Q: The target is a stress-response A/B barrel domain-containing protein from Eubacteriales, with this sequence: MVKHLVMWNFREDFPEEKKEEMAKEADARLKALVGQIKGLTYAEMKRNRLPGSSRDLLLVSELETVEDLEAYQTHPLHVAVANEVIKPAACDRVCFDYEM

The starting binder is an antibody Fv: VH: EVQLLESGGGLVQPGGSLRLSCAASGFTFSSYFMSWVRQAPGKGLEWVSSIDDGGDYTYYADSVKGRFTISRDNSKNTLYLQMNSLRAEDTAVYYCARDDYGNPNGEFDDDVWGQGTTVTVSS VL: QAVLTQPASLSASPGASASLTCTLRSGFSVSLRMIYWYQQKPGSPPQYLLRYFSDSYKQQGSGVPSRFSGSKDASANAGILLISGLQSEDEADYYCMIQRNVVQVFGGGTKLTVL

Predicted complex (target, then binder):
């Protein structure tokens, strides 16, 4: 079981009033991938609103194996969410993976 | 000089079949999603089908699902569209298009379109 | 109900500006969509013009003059193609497009006449 964590900030010019809608769309689309992508067992997008955090958005995902994580990252359905929702609104990507 | 050259169009009776090809050059074909877009005479653009860079995943408009099959041969830099059970409403110019969707570098490239090949379905 | 709605025609004078709209159906937010624009002249294939999500996330097609630009009108839920300094060669059909889950959706197109 592999935990895949990714964080971003919103782009400077992304409108404040649209941030919640973006995070909800990303969360819904990522959750819909569970059961559609081999080995993807969990996915969610969280929006941080607390002071002191260095990032605005967190993807929490779980995959069965490292091979499944590698395939997930290039899977067209995941790439669709990344290109259509996340990359246009978000920047400063950091990633942390670990086995459980 | 990215170039896309479609071929295989022609006149066919309803219920017939055609196979379209698109020869690609001037870019790393195996790194890009590809699409077919059609345009009926005097009408607008209609997306038909897309395929991922590896050829593992395919997508179809509802109007063509079950009748059309998109495929690619990355060793020949060629995109295909197998069209079965053709109908009069499939009459159109069919364009091959390079899609920037899924670019591995994350940078933008232009969409690129071919010149089109004409399919006429008529009794 | 069409996902993207474009006016069928628009006329403008040489040297003026044209503002071509691409309105998204209720349930789609223009603020969350990359809007692609294409030009098509009679007898020719479509040509990619530009894509616009925001001022910080956009791309002009290679060789497309800077007088073509994209923007959005959030209150109208619409993407906009602005063509300034209209020239006779700008007379063409213009299509907008969005993508969702790889699926592409085109607007019906606007015929721009330069008189």
């Amino acid at each position: 079981m592999v935990k895949h964590l990714v964080m971003w900030n919103f782009r400077e010019d992304f409108p404040e009033e649209k941030k919640e809608e973006m995070a909800k769309e990303a969360d819904a689309r990522l959750k819909a991938l569970v059961g559609q992508i081999k080995g993807l067992t969990y996915a969610e997008m969280k929006r941080n609103r607390l002071p002191g955090s260095s990032r605005d958005l967190l993807l929490v995902s779980e995959l069965e194996t490292v091979e499944d994580l590698e395939a997930y990252q290039t899977h067209p359905l995941h790439v669709a969410v990344a290109n259509e929702v996340i990359k246009p609104a978000a920047c400063d990507r950091v990633c942390f993976d670990y086995e459980m | 000089e990215v170039q896309l050259l479609e071929s295989g169009g022609g006149l066919v009776q309803p219920g017939g079949s055609l196979r379209l090809s698109c020869a690609a050059s001037g870019f790393t074909f195996s790194s890009y999603f590809m699409s077919w877009v059609r345009q009926a005479p005097g009408k607008g653009l209609e997306w038909v089908s897309s395929i991922d860079d590896g050829g593992d995943y395919t997508y179809y408009a509802d109007s063509v699902k079950g009748r059309f099959t998109i495929s690619r041969d990355n060793s020949k830099n060629t995109l295909y569209l197998q069209m079965n059970s053709l109908r009069a409403e499939d009459t159109a110019v069919y364009y091959c298009a390079r899609d920037d969707y899924g670019n591995p570098n994350g940078e933008f490239d232009d969409d690129v379109w071919g010149q089109g090949t004409t399919v006429t379905v008529s009794s | 109900q069409a996902v993207l709605t474009q006016p069928a025609s628009l006329s403008a004078s040489p040297g003026a500006s044209a503002s071509l709209t691409c309105t998204l159906r209720s349930g789609f937010s223009v603020s969350l969509r990359m809007i692609y624009w294409y030009q098509q002249k009679p007898g020719s294939p479509p040509q990619y013009l530009l894509r616009y999500f925001s001022d910080s996330y956009k791309q002009q097609g290679s060789g497309v003059p800077s007088r073509f630009s994209g923007s959005k009108d959030a209150s109208a839920n619409a993407g906009i193609l602005l063509i300034s300094g209209l020239q006779s060669e700008d007379e063409a059909d213009y299509y907008c497009m969005i993508q969702r889950n790889v699926v592409q959706v085109f607007g019906g197109g606007t015929k721009l006449t330069v008189l």

Where do they meet?

A: Mainly on target helices, from Lys18 to Arg29 and from Pro76 to Ala89, plus loop residues Arg11, Asp13, Phe14 and His75. Binder residues carry HC or LC for heavy or light chain, numbered sequentially along each, and unprefixed residues are the target's. Every structure and change in binding described here is a prediction, not a measurement.

Q: What do HC Asp52Val and LC Tyr57Glu do together?

A: Computed binding goes far down. In the starting design, HC Asp52 in CDR-H2 rests against Pro76, and LC Tyr57 in CDR-L2 lies across Arg11, Lys87 and Pro88. The variant has no reliable pose. Losing the aromatic ring may matter, but either substitution could be responsible.

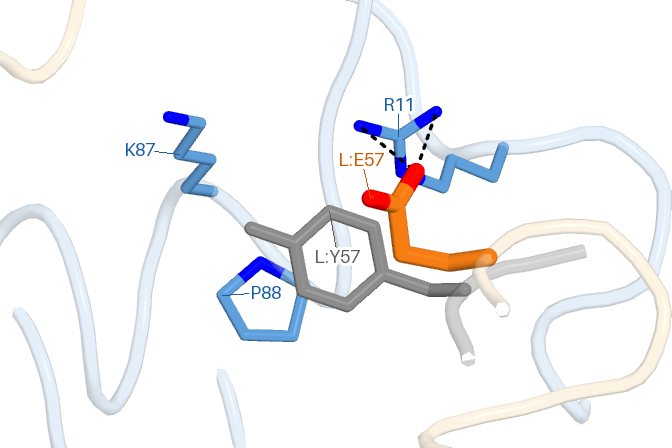
LC Tyr57Glu near Arg11, Lys87 and Pro88, with the old side chain gray, the new one orange and target residues blue. Each close-up shows one of several predicted models, with close polar atoms joined by dashes; the text follows the consensus of the predictions, so the two can differ.

Q: And HC Tyr101His with LC Asn101Tyr?

A: The modelled interaction gets much weaker. Both original residues, in CDR-H3 and CDR-L3, hydrogen-bond to Glu84, while HC Tyr101 also touches Ala80 and LC Asn101 bonds to Arg29. The pair may disrupt this polar network, though the new contacts are uncertain.

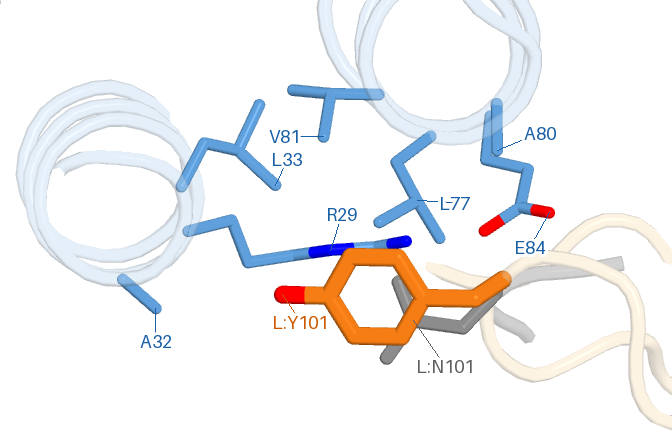
LC Asn101Tyr amid target residues including Arg29, Leu77 and Glu84.

Q: What about HC Tyr101Trp with LC Leu32Phe?

A: Predicted affinity is far lower. LC Leu32 in CDR-L1 normally nestles against Phe14, Glu21 and Met22. Both replacements are bulkier, so crowding is plausible, but there is no dependable structure to confirm it.

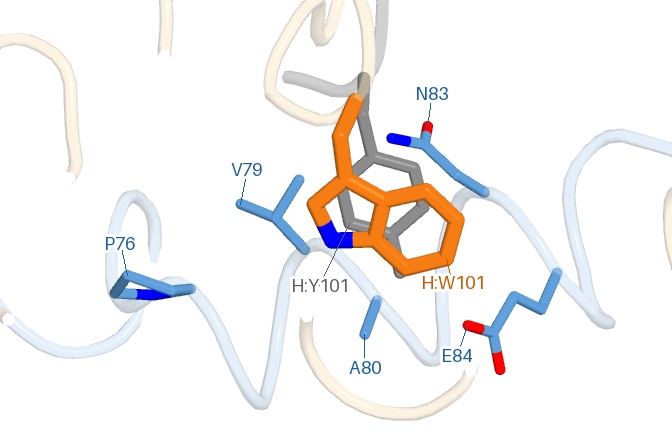
HC Tyr101Trp beside Ala80, Asn83 and Glu84.

Q: Suppose LC Leu32Phe comes with LC Phe53Lys instead?

A: That variant underperforms badly in silico, and its placement is unclear. LC Phe53 in CDR-L2 ordinarily covers Phe14 and Pro88, a nonpolar patch that probably suits a charged lysine poorly.

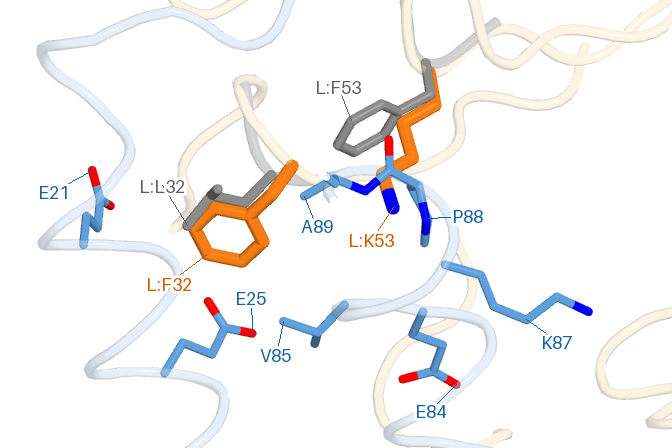
LC Leu32Phe and LC Phe53Lys laid onto the earlier design's pose, near Glu21, Glu25 and Pro88.

Q: How does LC Phe53Ala fare with LC Ser54Lys?

A: It is predicted to bind far more weakly, with no trustworthy pose. Alanine removes the ring that meets Phe14 and Pro88. LC Ser54 only grazes Asp13, and any attraction between lysine and that acid seems insufficient to compensate.

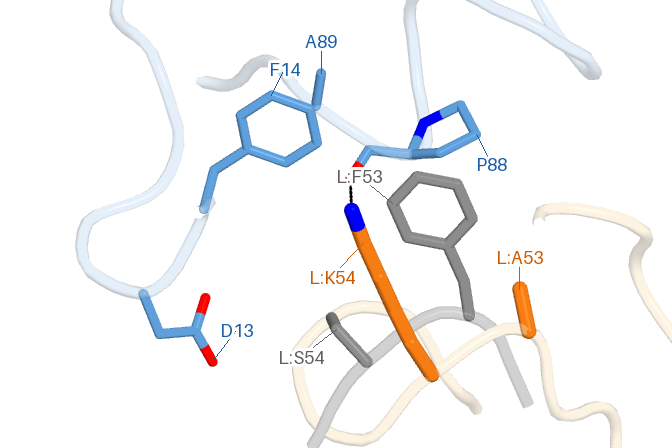
LC Phe53Ala and LC Ser54Lys with Asp13, Phe14, Pro88 and Ala89.

Q: And LC Phe53Leu with LC Gln104Leu?

A: Computed binding drops steeply, and the complex cannot be modelled with confidence. Leucine is nonpolar but lacks phenylalanine's flat face. LC Gln104 in CDR-L3 has no lasting target contact, so suspicion falls on the lost ring, although an effect on CDR-L3 remains possible.

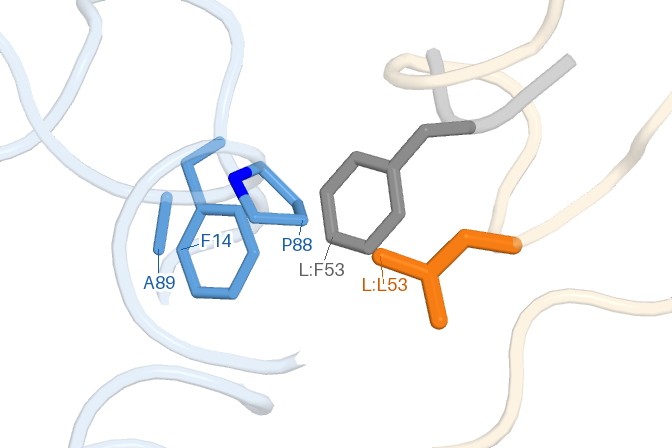
LC Phe53Leu beside Phe14, Pro88 and Ala89.

Q: What happens with LC Ser31Thr and LC Tyr57Phe?

A: Predicted affinity is about unchanged, so the start remains the working design. Threonine keeps the CDR-L1 contact with Lys18, and phenylalanine still covers Arg11, Lys87 and Pro88, suggesting that the tyrosine hydroxyl is dispensable. Elsewhere, HC Phe108 gains packing against Lys87 and LC Ser56 against Asp13, while LC Arg33 loses its salt bridge to Glu25.

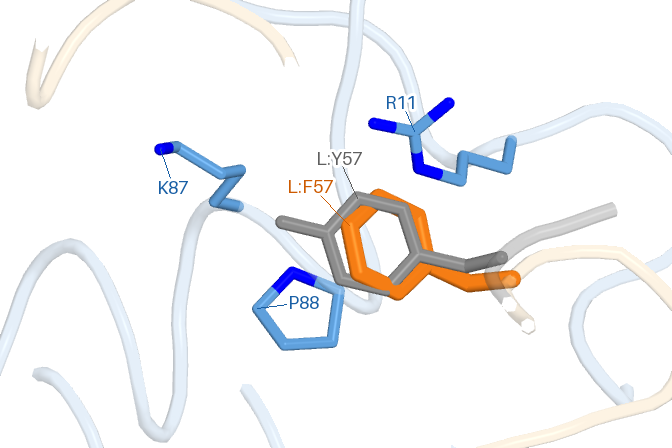
LC Tyr57Phe with Arg11, Lys87 and Pro88.

Q: What about HC Asp53Gln with LC Arg100His?

A: The modelled interaction gets stronger, and this becomes the working design. LC Arg100 in CDR-L3 holds a positive charge close to Arg29, whereas the mostly neutral histidine just brushes Arg29 and Glu84. Relief of repulsion is the likely reason, since neither residue at HC position 53 steadily touches the target, but the two effects are not separated.

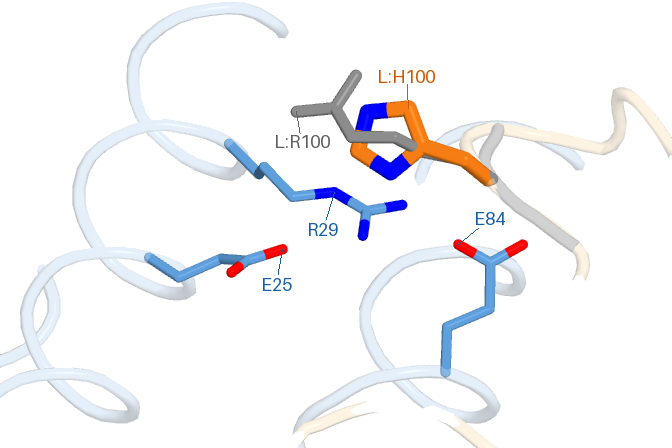
LC Arg100His near Glu25, Arg29 and Glu84.

Q: And LC Met34Ile with LC Gln99Ala?

A: This variant outperforms the working design in silico, and both substitutions carry forward. LC Met34 in CDR-L1 has no consistent target contact, but the branched isoleucine sits against Pro88. LC position 99 in CDR-L3 skims Glu84 before and after. The added nonpolar packing may explain the gain, though alanine could contribute.

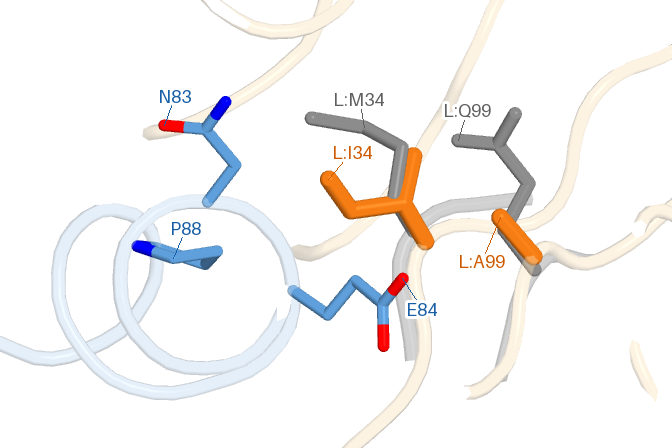
LC Met34Ile and LC Gln99Ala with Asn83, Glu84 and Pro88.

Q: What does combining LC Leu32Phe and LC Phe53Leu do?

A: Computed binding goes sharply down. LC Phe32 touches Glu21, Met22 and Glu25 but gives up Phe14, while LC Leu53 keeps Pro88 and loses Phe14 and Ala89. LC Ser31 also leaves Lys18, LC Ile34 leaves Pro88, and LC Ser56 loses its backbone hydrogen bond to Asp13. The swap preserves overall hydrophobicity, so shape appears to matter here.

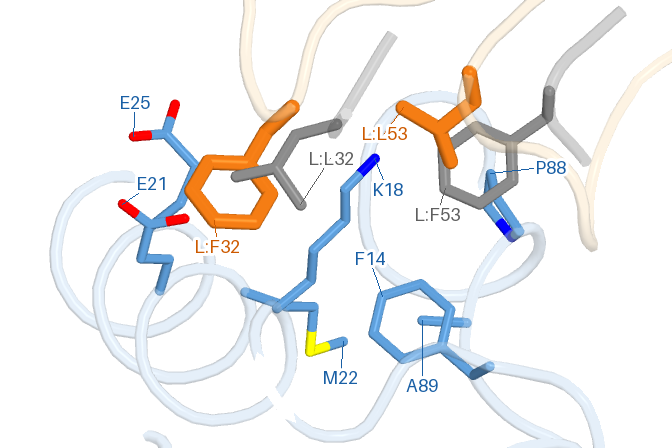
LC Leu32Phe and LC Phe53Leu among Phe14, Glu21, Met22, Glu25 and Pro88.

Q: How about LC Ser31Gly alone?

A: The modelled interaction holds roughly steady, and serine stays. Glycine only grazes Phe14 and Lys18, where serine rests against Lys18. A new hydrogen bond from LC Ser29 to Lys18 may offset the loss.

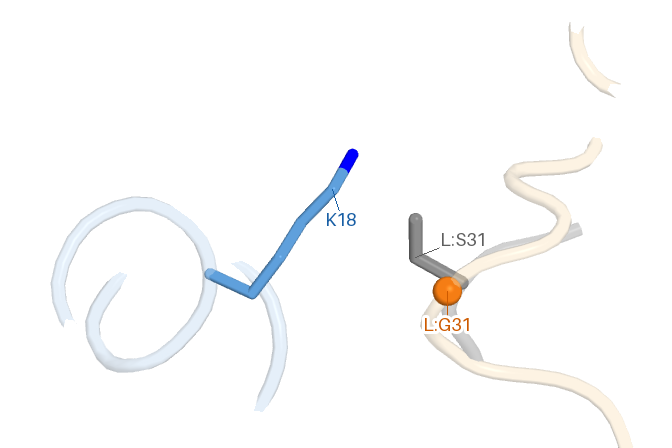
LC Ser31Gly beside Lys18.

Q: And LC Val102Lys?

A: Predicted affinity is lower. Lysine keeps this CDR-L3 valine's contact with Pro76 and its backbone hydrogen bond to Glu84, and also reaches Ala80. HC Tyr101 gains a backbone bond to Asn83, and LC His100 meets Arg29. These contacts don't explain the decline, though placing a charge against nonpolar residues may be costly.

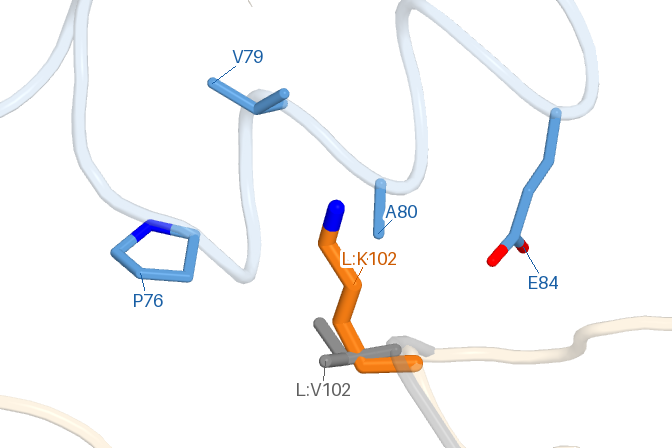
LC Val102Lys with Pro76, Val79, Ala80 and Glu84.

Q: What does HC Gly102Met do?

A: The variant is predicted to bind more tightly and becomes the working design. Glycine in CDR-H3 scarcely reaches Val79 and Asn83, whereas methionine lies across Pro76, Val79 and Ala80. HC Tyr101 and HC Asn103 gain backbone hydrogen bonds to Asn83, and LC His100 settles against Arg29. HC Tyr101 loses its contacts with Ala80 and Glu84, but covering the nonpolar patch and adding those bonds apparently outweighs that.

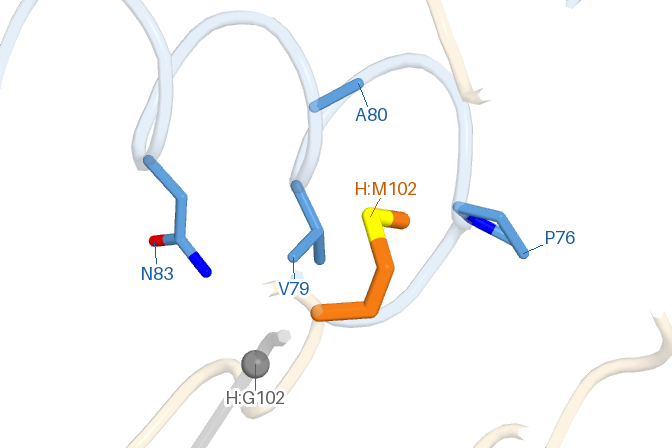
HC Gly102Met with Pro76, Val79, Ala80 and Asn83.

Q: What about LC Val102Pro?

A: It underperforms by a wide margin in silico. Proline loses valine's hold on Pro76 and makes no stable target contact. HC Tyr59 also leaves Pro76, and LC Asn101 loses its hydrogen bond to Arg29. HC Tyr57 gains a bond to His75 and LC Arg33 escapes the like charge of Arg29, but that is not enough. Proline's constrained backbone probably distorts the loop.

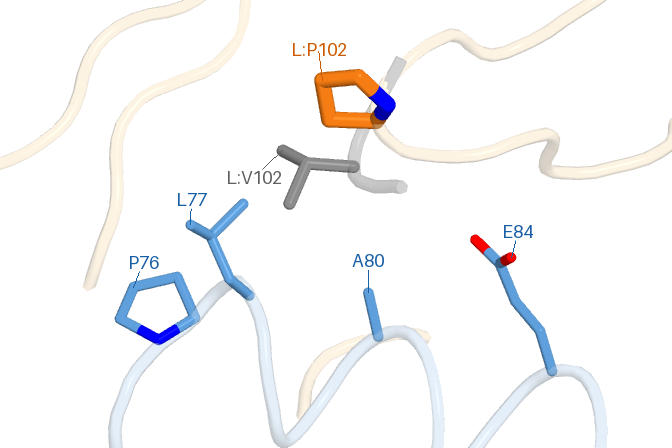
LC Val102Pro near Pro76, Leu77, Ala80 and Glu84.

Q: And LC Leu32Phe with LC Tyr57Arg?

A: The modelled interaction gets far weaker, leaving no credible pose. In the working design, LC Leu32 fits against Phe14, Glu21, Met22 and Glu25, where a ring may be too bulky. Arginine would replace tyrosine's packing with a positive charge beside Arg11 and Lys87. Either could hurt.

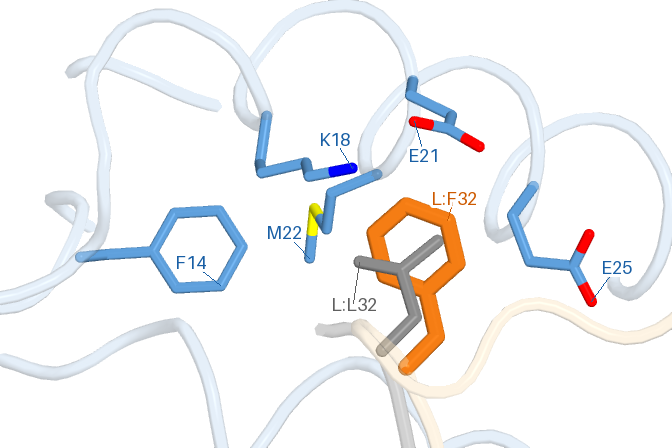
LC Leu32Phe among Phe14, Lys18, Glu21, Met22 and Glu25.

Q: How do LC Arg33Lys and LC Tyr57Asp fare?

A: Predicted affinity is much lower. Lysine in CDR-L1 loses arginine's salt bridge to Glu25 yet stays near the positive Arg29. Aspartate hardly reaches Lys87 and Pro88 and misses Arg11, suggesting that opposite charge cannot stand in for the ring. LC Phe53 also loses Ala89, although HC Tyr101 regains its contacts with Glu84.

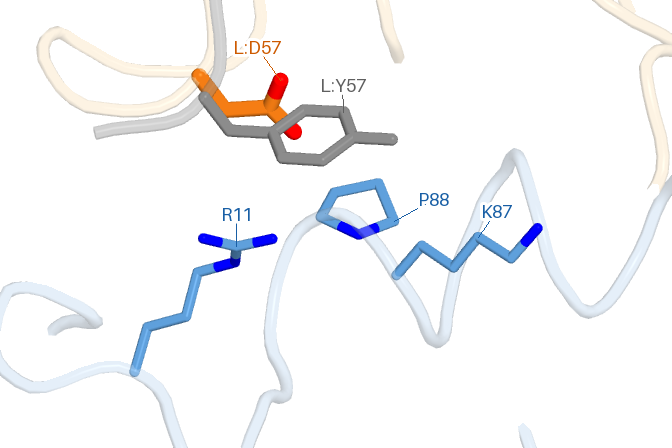
LC Tyr57Asp with Arg11, Lys87 and Pro88.

Q: Which design comes out best overall?

A: The one carrying HC Asp53Gln, HC Gly102Met, LC Met34Ile, LC Gln99Ala and LC Arg100His. It is predicted to bind far more tightly than the start, with a confidently modelled interface. Its sequence is: VH: EVQLLESGGGLVQPGGSLRLSCAASGFTFSSYFMSWVRQAPGKGLEWVSSIDQGGDYTYYADSVKGRFTISRDNSKNTLYLQMNSLRAEDTAVYYCARDDYMNPNGEFDDDVWGQGTTVTVSS VL: QAVLTQPASLSASPGASASLTCTLRSGFSVSLRIIYWYQQKPGSPPQYLLRYFSDSYKQQGSGVPSRFSGSKDASANAGILLISGLQSEDEADYYCMIAHNVVQVFGGGTKLTVL

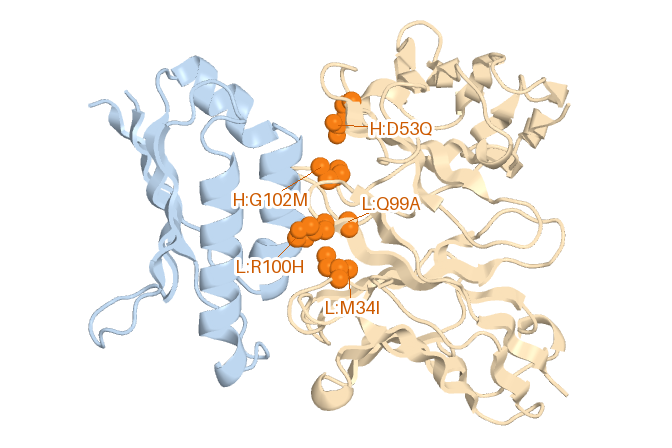
The whole final complex, with the target pale blue, the binder pale orange and side chains that differ from the start as orange spheres.

Q: So what does this target want from a binder?

A: The predictions favor close nonpolar cover of two patches. Around Pro76, that means the rings of HC Phe33, HC Tyr57 and HC Tyr59, along with LC Val102 and HC Met102, the only substitution whose predicted benefit is isolated. Around Phe14 and Pro88, they favor aliphatic LC Leu32 and LC Ile34, aromatic LC Phe53, and tyrosine or phenylalanine at LC position 57, though that evidence comes from paired substitutions.

Polar contacts complete the modelled interface: LC Ser54 and LC Ser56 with Asp13, LC Arg33 with Glu25, LC Asn101 with Arg29 and Glu84, and backbone bonds linking CDR-H3 to Asn83 and Lys87. LC position 31 tolerates other small residues, and a mostly neutral side chain seems preferable at LC position 100, beside Arg29.

The predictions disfavor lysine or proline at LC position 102, and variants that put phenylalanine at LC position 32, remove the ring of LC Phe53 or place a charge at LC position 57.